Engineer: The site has a phenylalanine sitting in a loop, just past a run of charged helical residues. It belongs to Regulator of G protein signaling 10 from Laticauda laticaudata, possibly just one domain of it, and the binder is a nanobody.

Target: YFNPVNSRMITRKQSPCSSHQILNGTTRWAQSLEGLLEDPEGVKKFRDFLKREFSEENVLFWQACEDFKKIQDEKQMKAKANEIYKHFLSNKASYQVNVEGQSRLDESILEKPHPLMFQKLQDQIFNLMKYDSYNRFLKSDMFLKLKETEEQEENLPDSQTAAKRASRIYNT

Starting nanobody: QVQLVESGGGLVRTGGSLRLSCAASGSTSGIYNFKWYRQAPGLQREWIATINRRGETRYASSVEGRFTGSRENEETVYLYLNNLEPEDTAVYYCEVFSAVELRRYWGQGTQVTVSS

The predicted pose of the binder on its target:
Amino acid sequence: YFNPVNSRMITRKQSPCSSHQILNGTTRWAQSLEGLLEDPEGVKKFRDFLKREFSEENVLFWQACEDFKKIQDEKQMKAKANEIYKHFLSNKASYQVNVEGQSRLDESILEKPHPLMFQKLQDQIFNLMKYDSYNRFLKSDMFLKLKETEEQEENLPDSQTAAKRASRIYNT
Amino acid sequence: QVQLVESGGGLVRTGGSLRLSCAASGSTSGIYNFKWYRQAPGLQREWIATINRRGETRYASSVEGRFTGSRENEETVYLYLNNLEPEDTAVYYCEVFSAVELRRYWGQGTQVTVSS
Repeated sequence: YFNPVNSRMITRKQSPCSSHQILNGTTRWAQSLEGLLEDPEGVKKFRDFLKREFSEENVLFWQACEDFKKIQDEKQMKAKANEIYKHFLSNKASYQVNVEGQSRLDESILEKPHPLMFQKLQDQIFNLMKYDSYNRFLKSDMFLKLKETEEQEENLPDSQTAAKRASRIYNT
Repeated sequence: QVQLVESGGGLVRTGGSLRLSCAASGSTSGIYNFKWYRQAPGLQREWIATINRRGETRYASSVEGRFTGSRENEETVYLYLNNLEPEDTAVYYCEVFSAVELRRYWGQGTQVTVSS
């Protein structure tokens, strides 16, 4: 399982012999959609890209389903299930996603929800993003500029960056 | 599978108007956004409009204010071309992505010719 707190690897380099220490934000995002979506900054940037393509509802729905699975209180779960249905799945939803099988989510399942009730729909939206939007994001000017900025900060120490690098080297 | 048929092209004078339509058929339950493109002779295909499931439309700057998109239902969209200029002469294509098949489909195109 991927550890969501992997970002606490605050230093960009811990070991000179290990390649696993080189998991930068944009590098991780480019490896998989899973990696992009597990990083809150990745989700923010991907949502900005999806807004340009009229498809931000996909990542919003995906995230809402992830949050839903964490709810333990039955009243909160029922309230959230109704909110997800109203915002993303109903015929009048303002953020309606393009999925099949939402008609099988009737009032009986909304009255007695369970954490995985949206899983099949969430998987459809994940695959939609994976095969339509994700590759365009990786080729976008937005992503390439972010990647270029990260590489410049790693390769050209200015006085502030050089002081931080010198401190790490000296203390190791 | 999805089939797309564009129609409504033709010959029109400068300043004239046309209504293009795009009709989808086949396995249409997974259709998402409709996109309009055009291709003038010797040029690359140019995106001109996107129409989402609710009928909201975004336009390329080259056509904004002159072209209007609309959506009749899940299978049919229109593109109203107003104040046409000779530079609008092109084959106009519609395109959809099927969320069920995870596949992109194009129509055969409809020719628009604007004479001076």

How do they meet?

Analyst: The structures and changes in binding discussed here are all computed, with no laboratory measurement behind them. That phenylalanine is the target's F54, and the binder's CDR2 rests on it. CDR1 reaches the target's E53 and N98, while CDR3 covers a helix carrying L128, Y131, D132 and R136. Numbering is sequential along each chain, not an antibody scheme. Each mutant is compared with the reference, the best design so far.

Engineer: What does K35->Y do in the binder's CDR1?

Analyst: The predicted effect is strongly positive, and this mutant becomes the reference. The lysine holds a positive charge near the target's R136. Tyrosine instead lies against the target's E53 and R136 and hydrogen bonds to the arginine, so a likely repulsion gives way to a favorable contact. Elsewhere, the binder's Y32 gains a hydrogen bond to the target's N98, and its L102 leaves the target's N127.

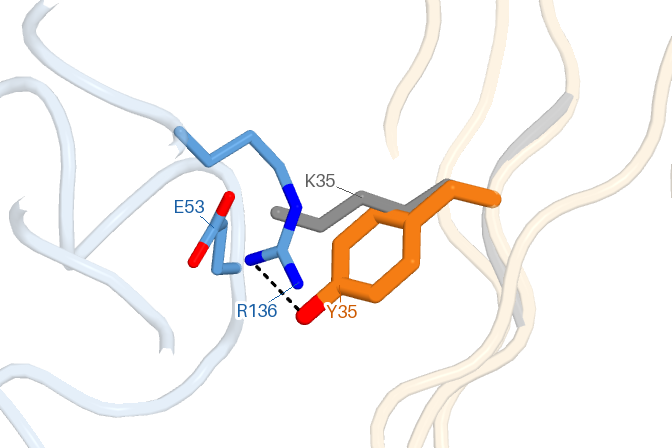
K35->Y beside the target's E53 and R136, with the old binder overlaid on the new pose, the old side chain gray, the new one orange and target residues blue. Here and below, any dashes link polar atoms that lie close in one sampled model; the text goes by what most predictions agree on, which may be fewer bonds.

Engineer: And F97->G, in CDR3?

Analyst: It is expected to be a weaker binder, so F97 stays. The ring covers the target's L128, Y131 and D132, whereas glycine only grazes D132. The binder's Y32 also trades the target's N98 for a hydrogen bond to D132, and its R104 settles against R136. These adjustments apparently cannot replace the ring's packing.

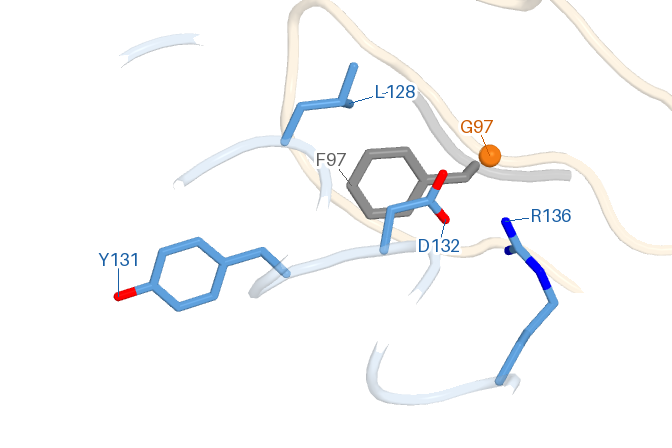
F97->G with the target's L128, Y131, D132 and R136.

Engineer: What about T50->L in CDR2 together with F97->H?

Analyst: The pair underperforms badly in silico and is dropped. In the reference, T50 touches the target's F54 and F97 lies on the helix, but the mutant has no reliable docking. Leucine may crowd F54, or the more polar histidine may suit the helix poorly; their effects cannot be separated.

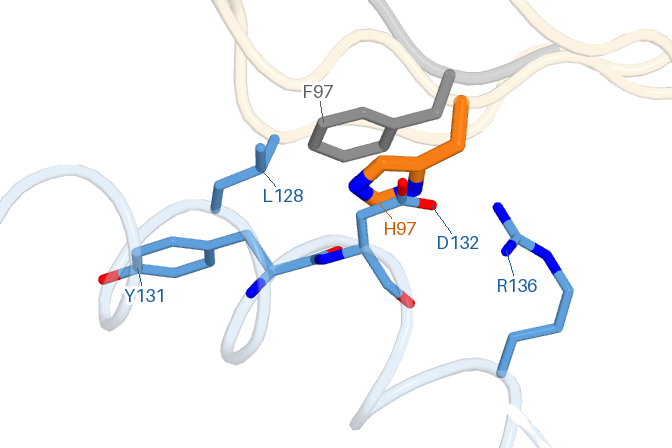
F97->H near the target's L128, Y131, D132 and R136, with the mutant overlaid on the earlier pose.

Engineer: How do Y32->T in CDR1 and R104->V in CDR3 fare?

Analyst: Together they are predicted to be harmless, with no gain to carry forward. Threonine gives up the tyrosine's hydrogen bond and most of its contact with the target's N98. Valine removes a positive charge near the target's K139 and only brushes Y131 and R136. A loss and a gain may cancel, or both may matter little.

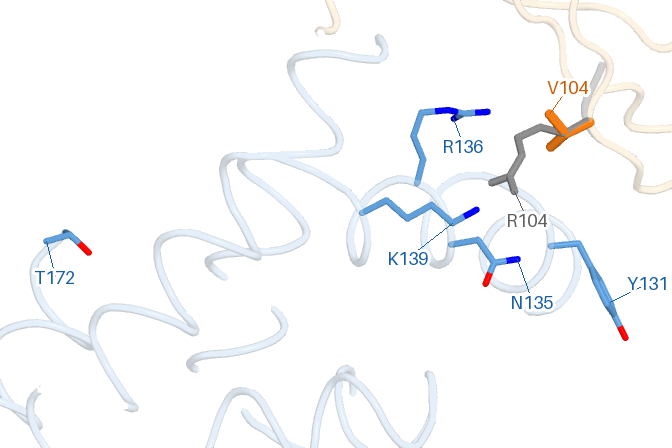
R104->V among the target's Y131, N135, R136, K139 and T172.

Engineer: What happens with R58->T in CDR2 plus F97->P?

Analyst: This mutant is far inferior by the score, and the reference stands. R58 normally lies against the target's R52 and F54, and F97 against the helix; now the binder cannot be placed with confidence. Threonine has less reach, and proline lacks the aromatic ring and restricts the backbone, so either could be responsible.

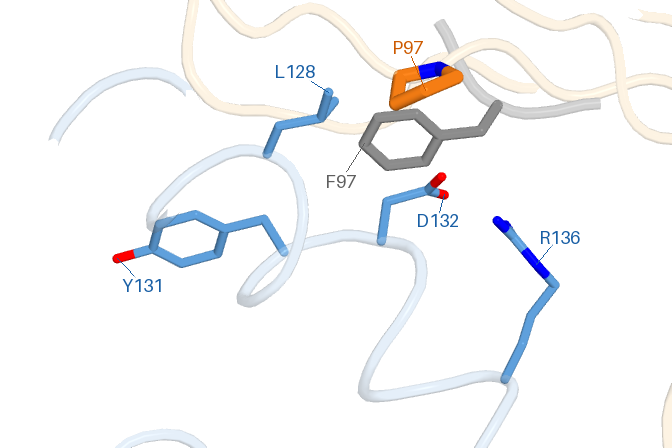
F97->P with the target's L128, Y131, D132 and R136.

Engineer: Suppose we combine Y32->R with T57->V in CDR2.

Analyst: The predicted effect is positive, and both mutations enter the reference. Arginine keeps the tyrosine's hydrogen bond and packing with the target's N98, whose amide suits a polar partner. Valine, like threonine, sits at the very edge of the target's F54. Such similar contacts do not explain the gain, and neither mutation can take the credit alone.

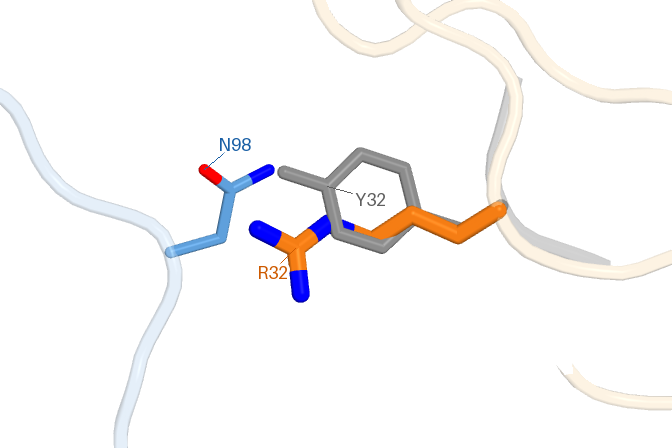
Y32->R beside the target's N98.

Engineer: What comes of N52->K, in CDR2?

Analyst: It is predicted to be very harmful, so N52 remains. The compact, neutral asparagine sits against the target's F54, and with lysine there is no dependable pose. A long, charged side chain may not fit in that space.

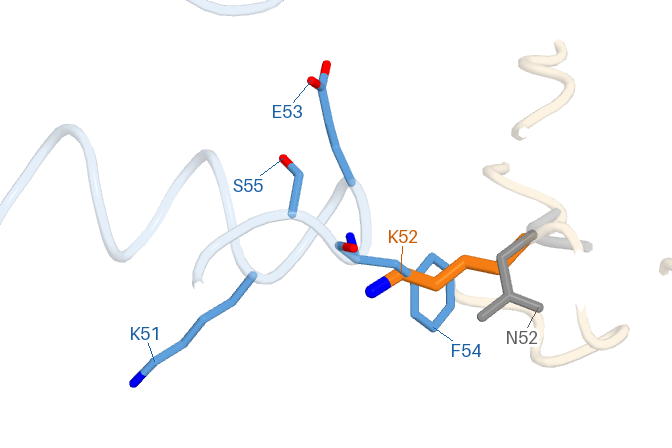
N52->K near the target's K51, E53, F54 and S55, with the mutant overlaid on the earlier pose.

Engineer: And Y35->K with R58->K?

Analyst: This is expected to be a much weaker binder, and neither is kept. The modelled docking becomes uncertain once Y35 no longer meets the target's E53 and R136, nor R58 its R52 and F54. Restoring lysine at 35 reverses the earlier gain and probably contributes, so the cost of R58->K itself is unknown.

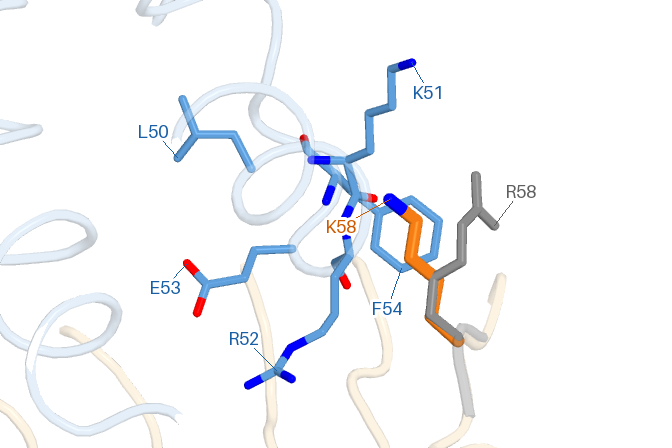
R58->K near the target's L50 through F54, with the mutant overlaid on the earlier pose.

Engineer: Where does R32->Y with F97->K leave us?

Analyst: It underperforms by a wide margin in silico, leaving the reference unchanged. Lysine forms a salt bridge with the target's D132, but the ring's packing on Y131 and D132 is gone and the binder shifts. Position 32 loses the target's N98, and Y35 its hydrogen bond to R136, although the binder's T50 and R58 gain hydrogen bonds to the backbone of the target's R52 and K51, respectively. Tyrosine at 32 is tolerated in an earlier reference, which casts suspicion on the lysine without isolating it.

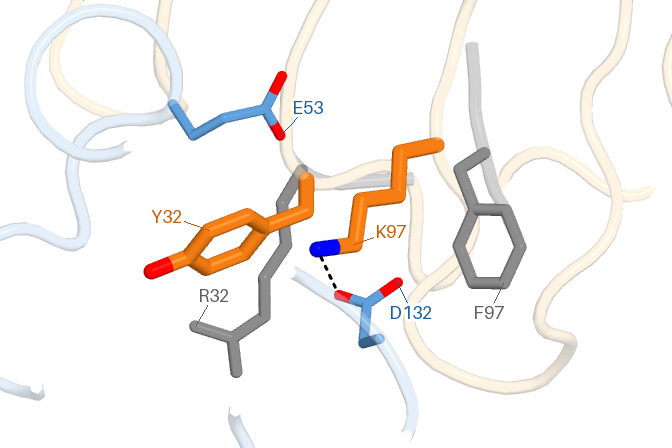
F97->K and R32->Y with the target's E53 and D132, the old binder overlaid on the new pose.

Engineer: What about N52->Q and R58->S, both in CDR2?

Analyst: The predicted effect is strongly negative, and both are discarded. The original residues each touch the target's F54, with R58 also reaching R52, and the mutant finds no convincing position. Glutamine lengthens one side chain and serine greatly shortens the other, so either could spoil the fit.

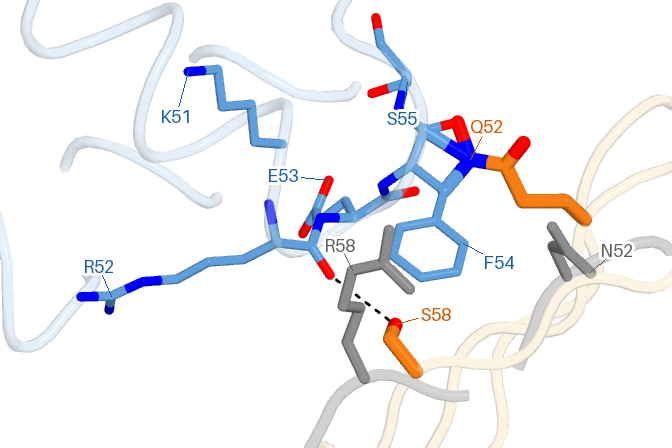
R58->S and N52->Q with the target's K51 through S55.

Engineer: How does R58->F do alone?

Analyst: It is far inferior by the score, so R58 stays. An aromatic ring might seem a natural partner for the target's F54, yet no trustworthy pose emerges. Arginine's length and flat tip may let it span the target's R52 and F54 in a way the stiffer phenylalanine cannot.

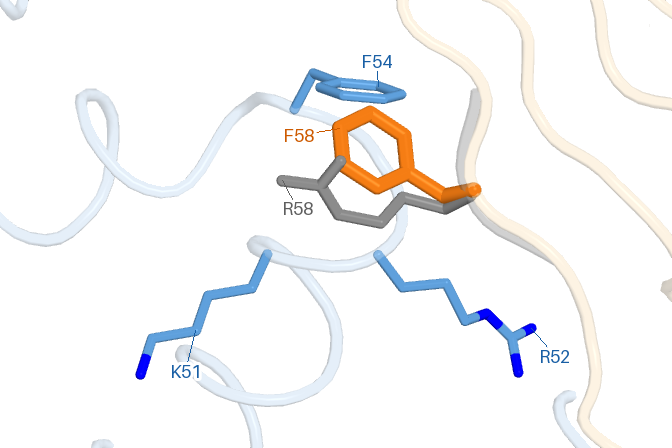
R58->F near the target's K51, R52 and F54, with the mutant overlaid on the earlier pose.

Engineer: And Y35->S?

Analyst: That is predicted to be very harmful and is not kept. Serine makes no lasting contact where tyrosine meets the target's E53 and R136. The binder's R32 also loses the target's N98, while its R104 moves against R136. Serine is uncharged, so tyrosine's advantage probably comes from filling this space as well as avoiding repulsion.

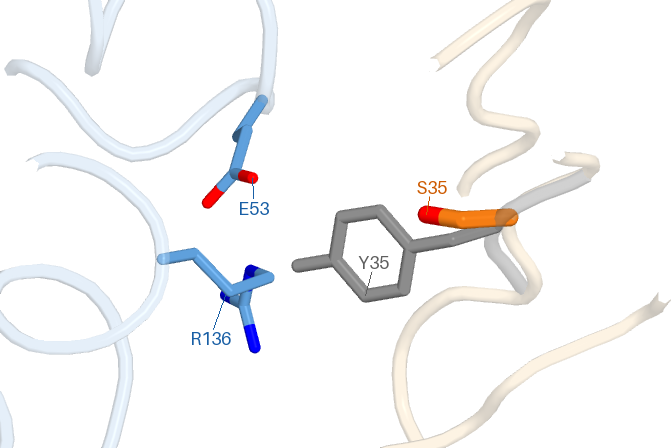
Y35->S with the target's E53 and R136.

Engineer: What does N52->I give?

Analyst: The mutant is expected to bind much more weakly, and N52 is retained. Replacing the asparagine that touches the target's F54 again leaves the docking unresolved. Isoleucine is hydrophobic but branches near the backbone. Taken with lysine, it suggests a need for asparagine's particular shape or polarity.

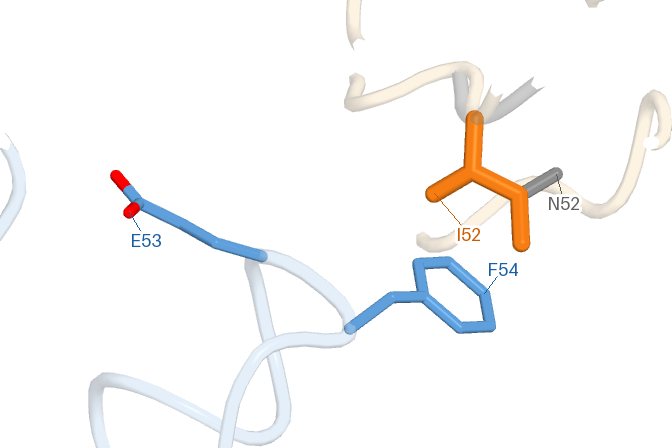
N52->I near the target's E53 and F54.

Engineer: How about Y35->H with E95->F in CDR3?

Analyst: The predicted effect is neutral, so the reference holds. Histidine still touches the target's E53 but no longer R136. At 95, a salt bridge to R136 gives way to a phenyl ring lying against it. The binder's R104 moves away from that like charge and meets the target's N135. The new ring may take over part of tyrosine's role, though neither mutation is seen alone.

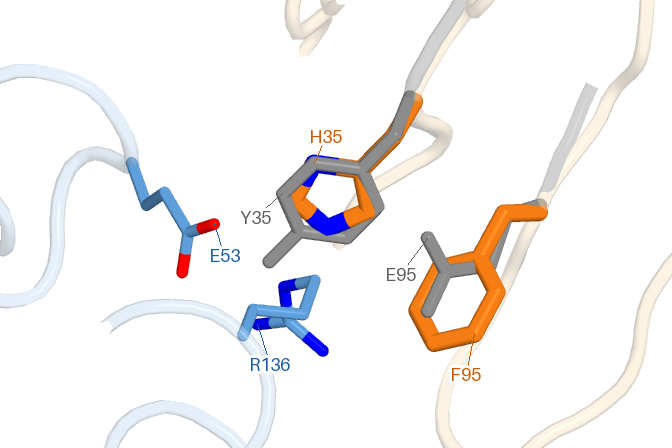
Y35->H and E95->F with the target's E53 and R136.

Engineer: And V57->I, in CDR2?

Analyst: It is about level by the score, and valine stays. Both side chains only skim the target's F54, so the extra carbon seems to add little. The binder's R32 loses its hydrogen bond to the target's N98 with no evident cost.

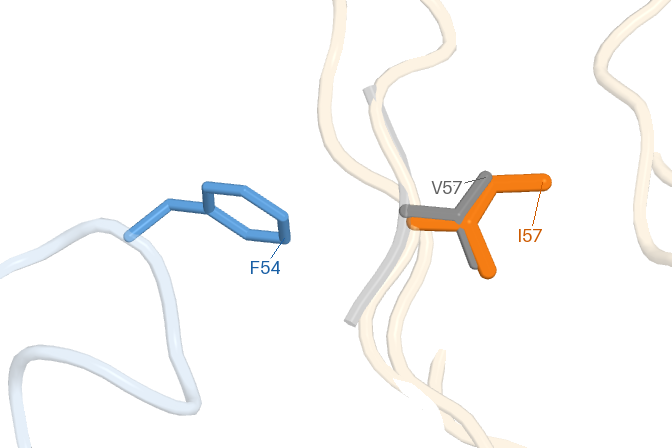
V57->I beside the target's F54.

Engineer: Which design comes out best overall?

Analyst: The one carrying K35->Y, Y32->R and T57->V. It is predicted to be a far stronger binder than the start, with a confidently modelled interface.

Final nanobody: QVQLVESGGGLVRTGGSLRLSCAASGSTSGIRNFYWYRQAPGLQREWIATINRRGEVRYASSVEGRFTGSRENEETVYLYLNNLEPEDTAVYYCEVFSAVELRRYWGQGTQVTVSS

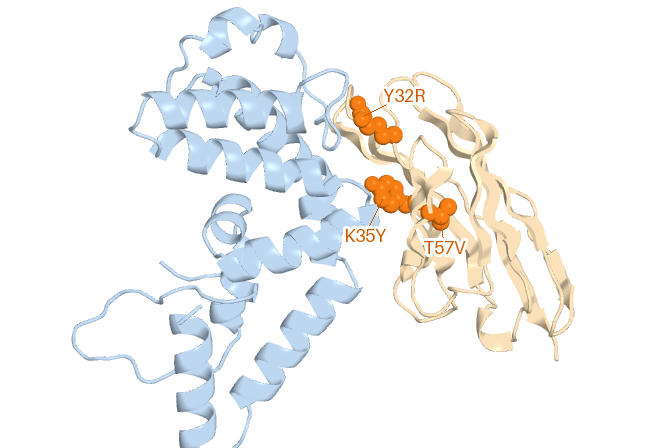
The whole final complex, with the target pale blue, the binder pale orange and side chains that differ from the start as orange spheres.

Engineer: So what does this target want from a binder?

Analyst: The predictions favor a close fit around the target's F54, made by the binder's T50, N52, E56 and R58, with framework W47 joining R58 against the target's R52. The compact N52 and long R58 look especially hard to replace.

At the target's E53 and R136, they favor a ring at binder position 35, with tyrosine the best supported, alongside E95's salt bridge and N33's hydrogen bond to the E53 backbone. On the helix, they favor phenylalanine at 97 over the target's Y131 and D132, with the binder's L102 against L128. Binder positions 32, 57 and 104 appear more forgiving, though R32 and V57 are preferred as a pair.

They argue against lysine or serine at 35, giving up the ring at 97, and assuming that a more hydrophobic residue at 52 or 58 will suit the target's F54.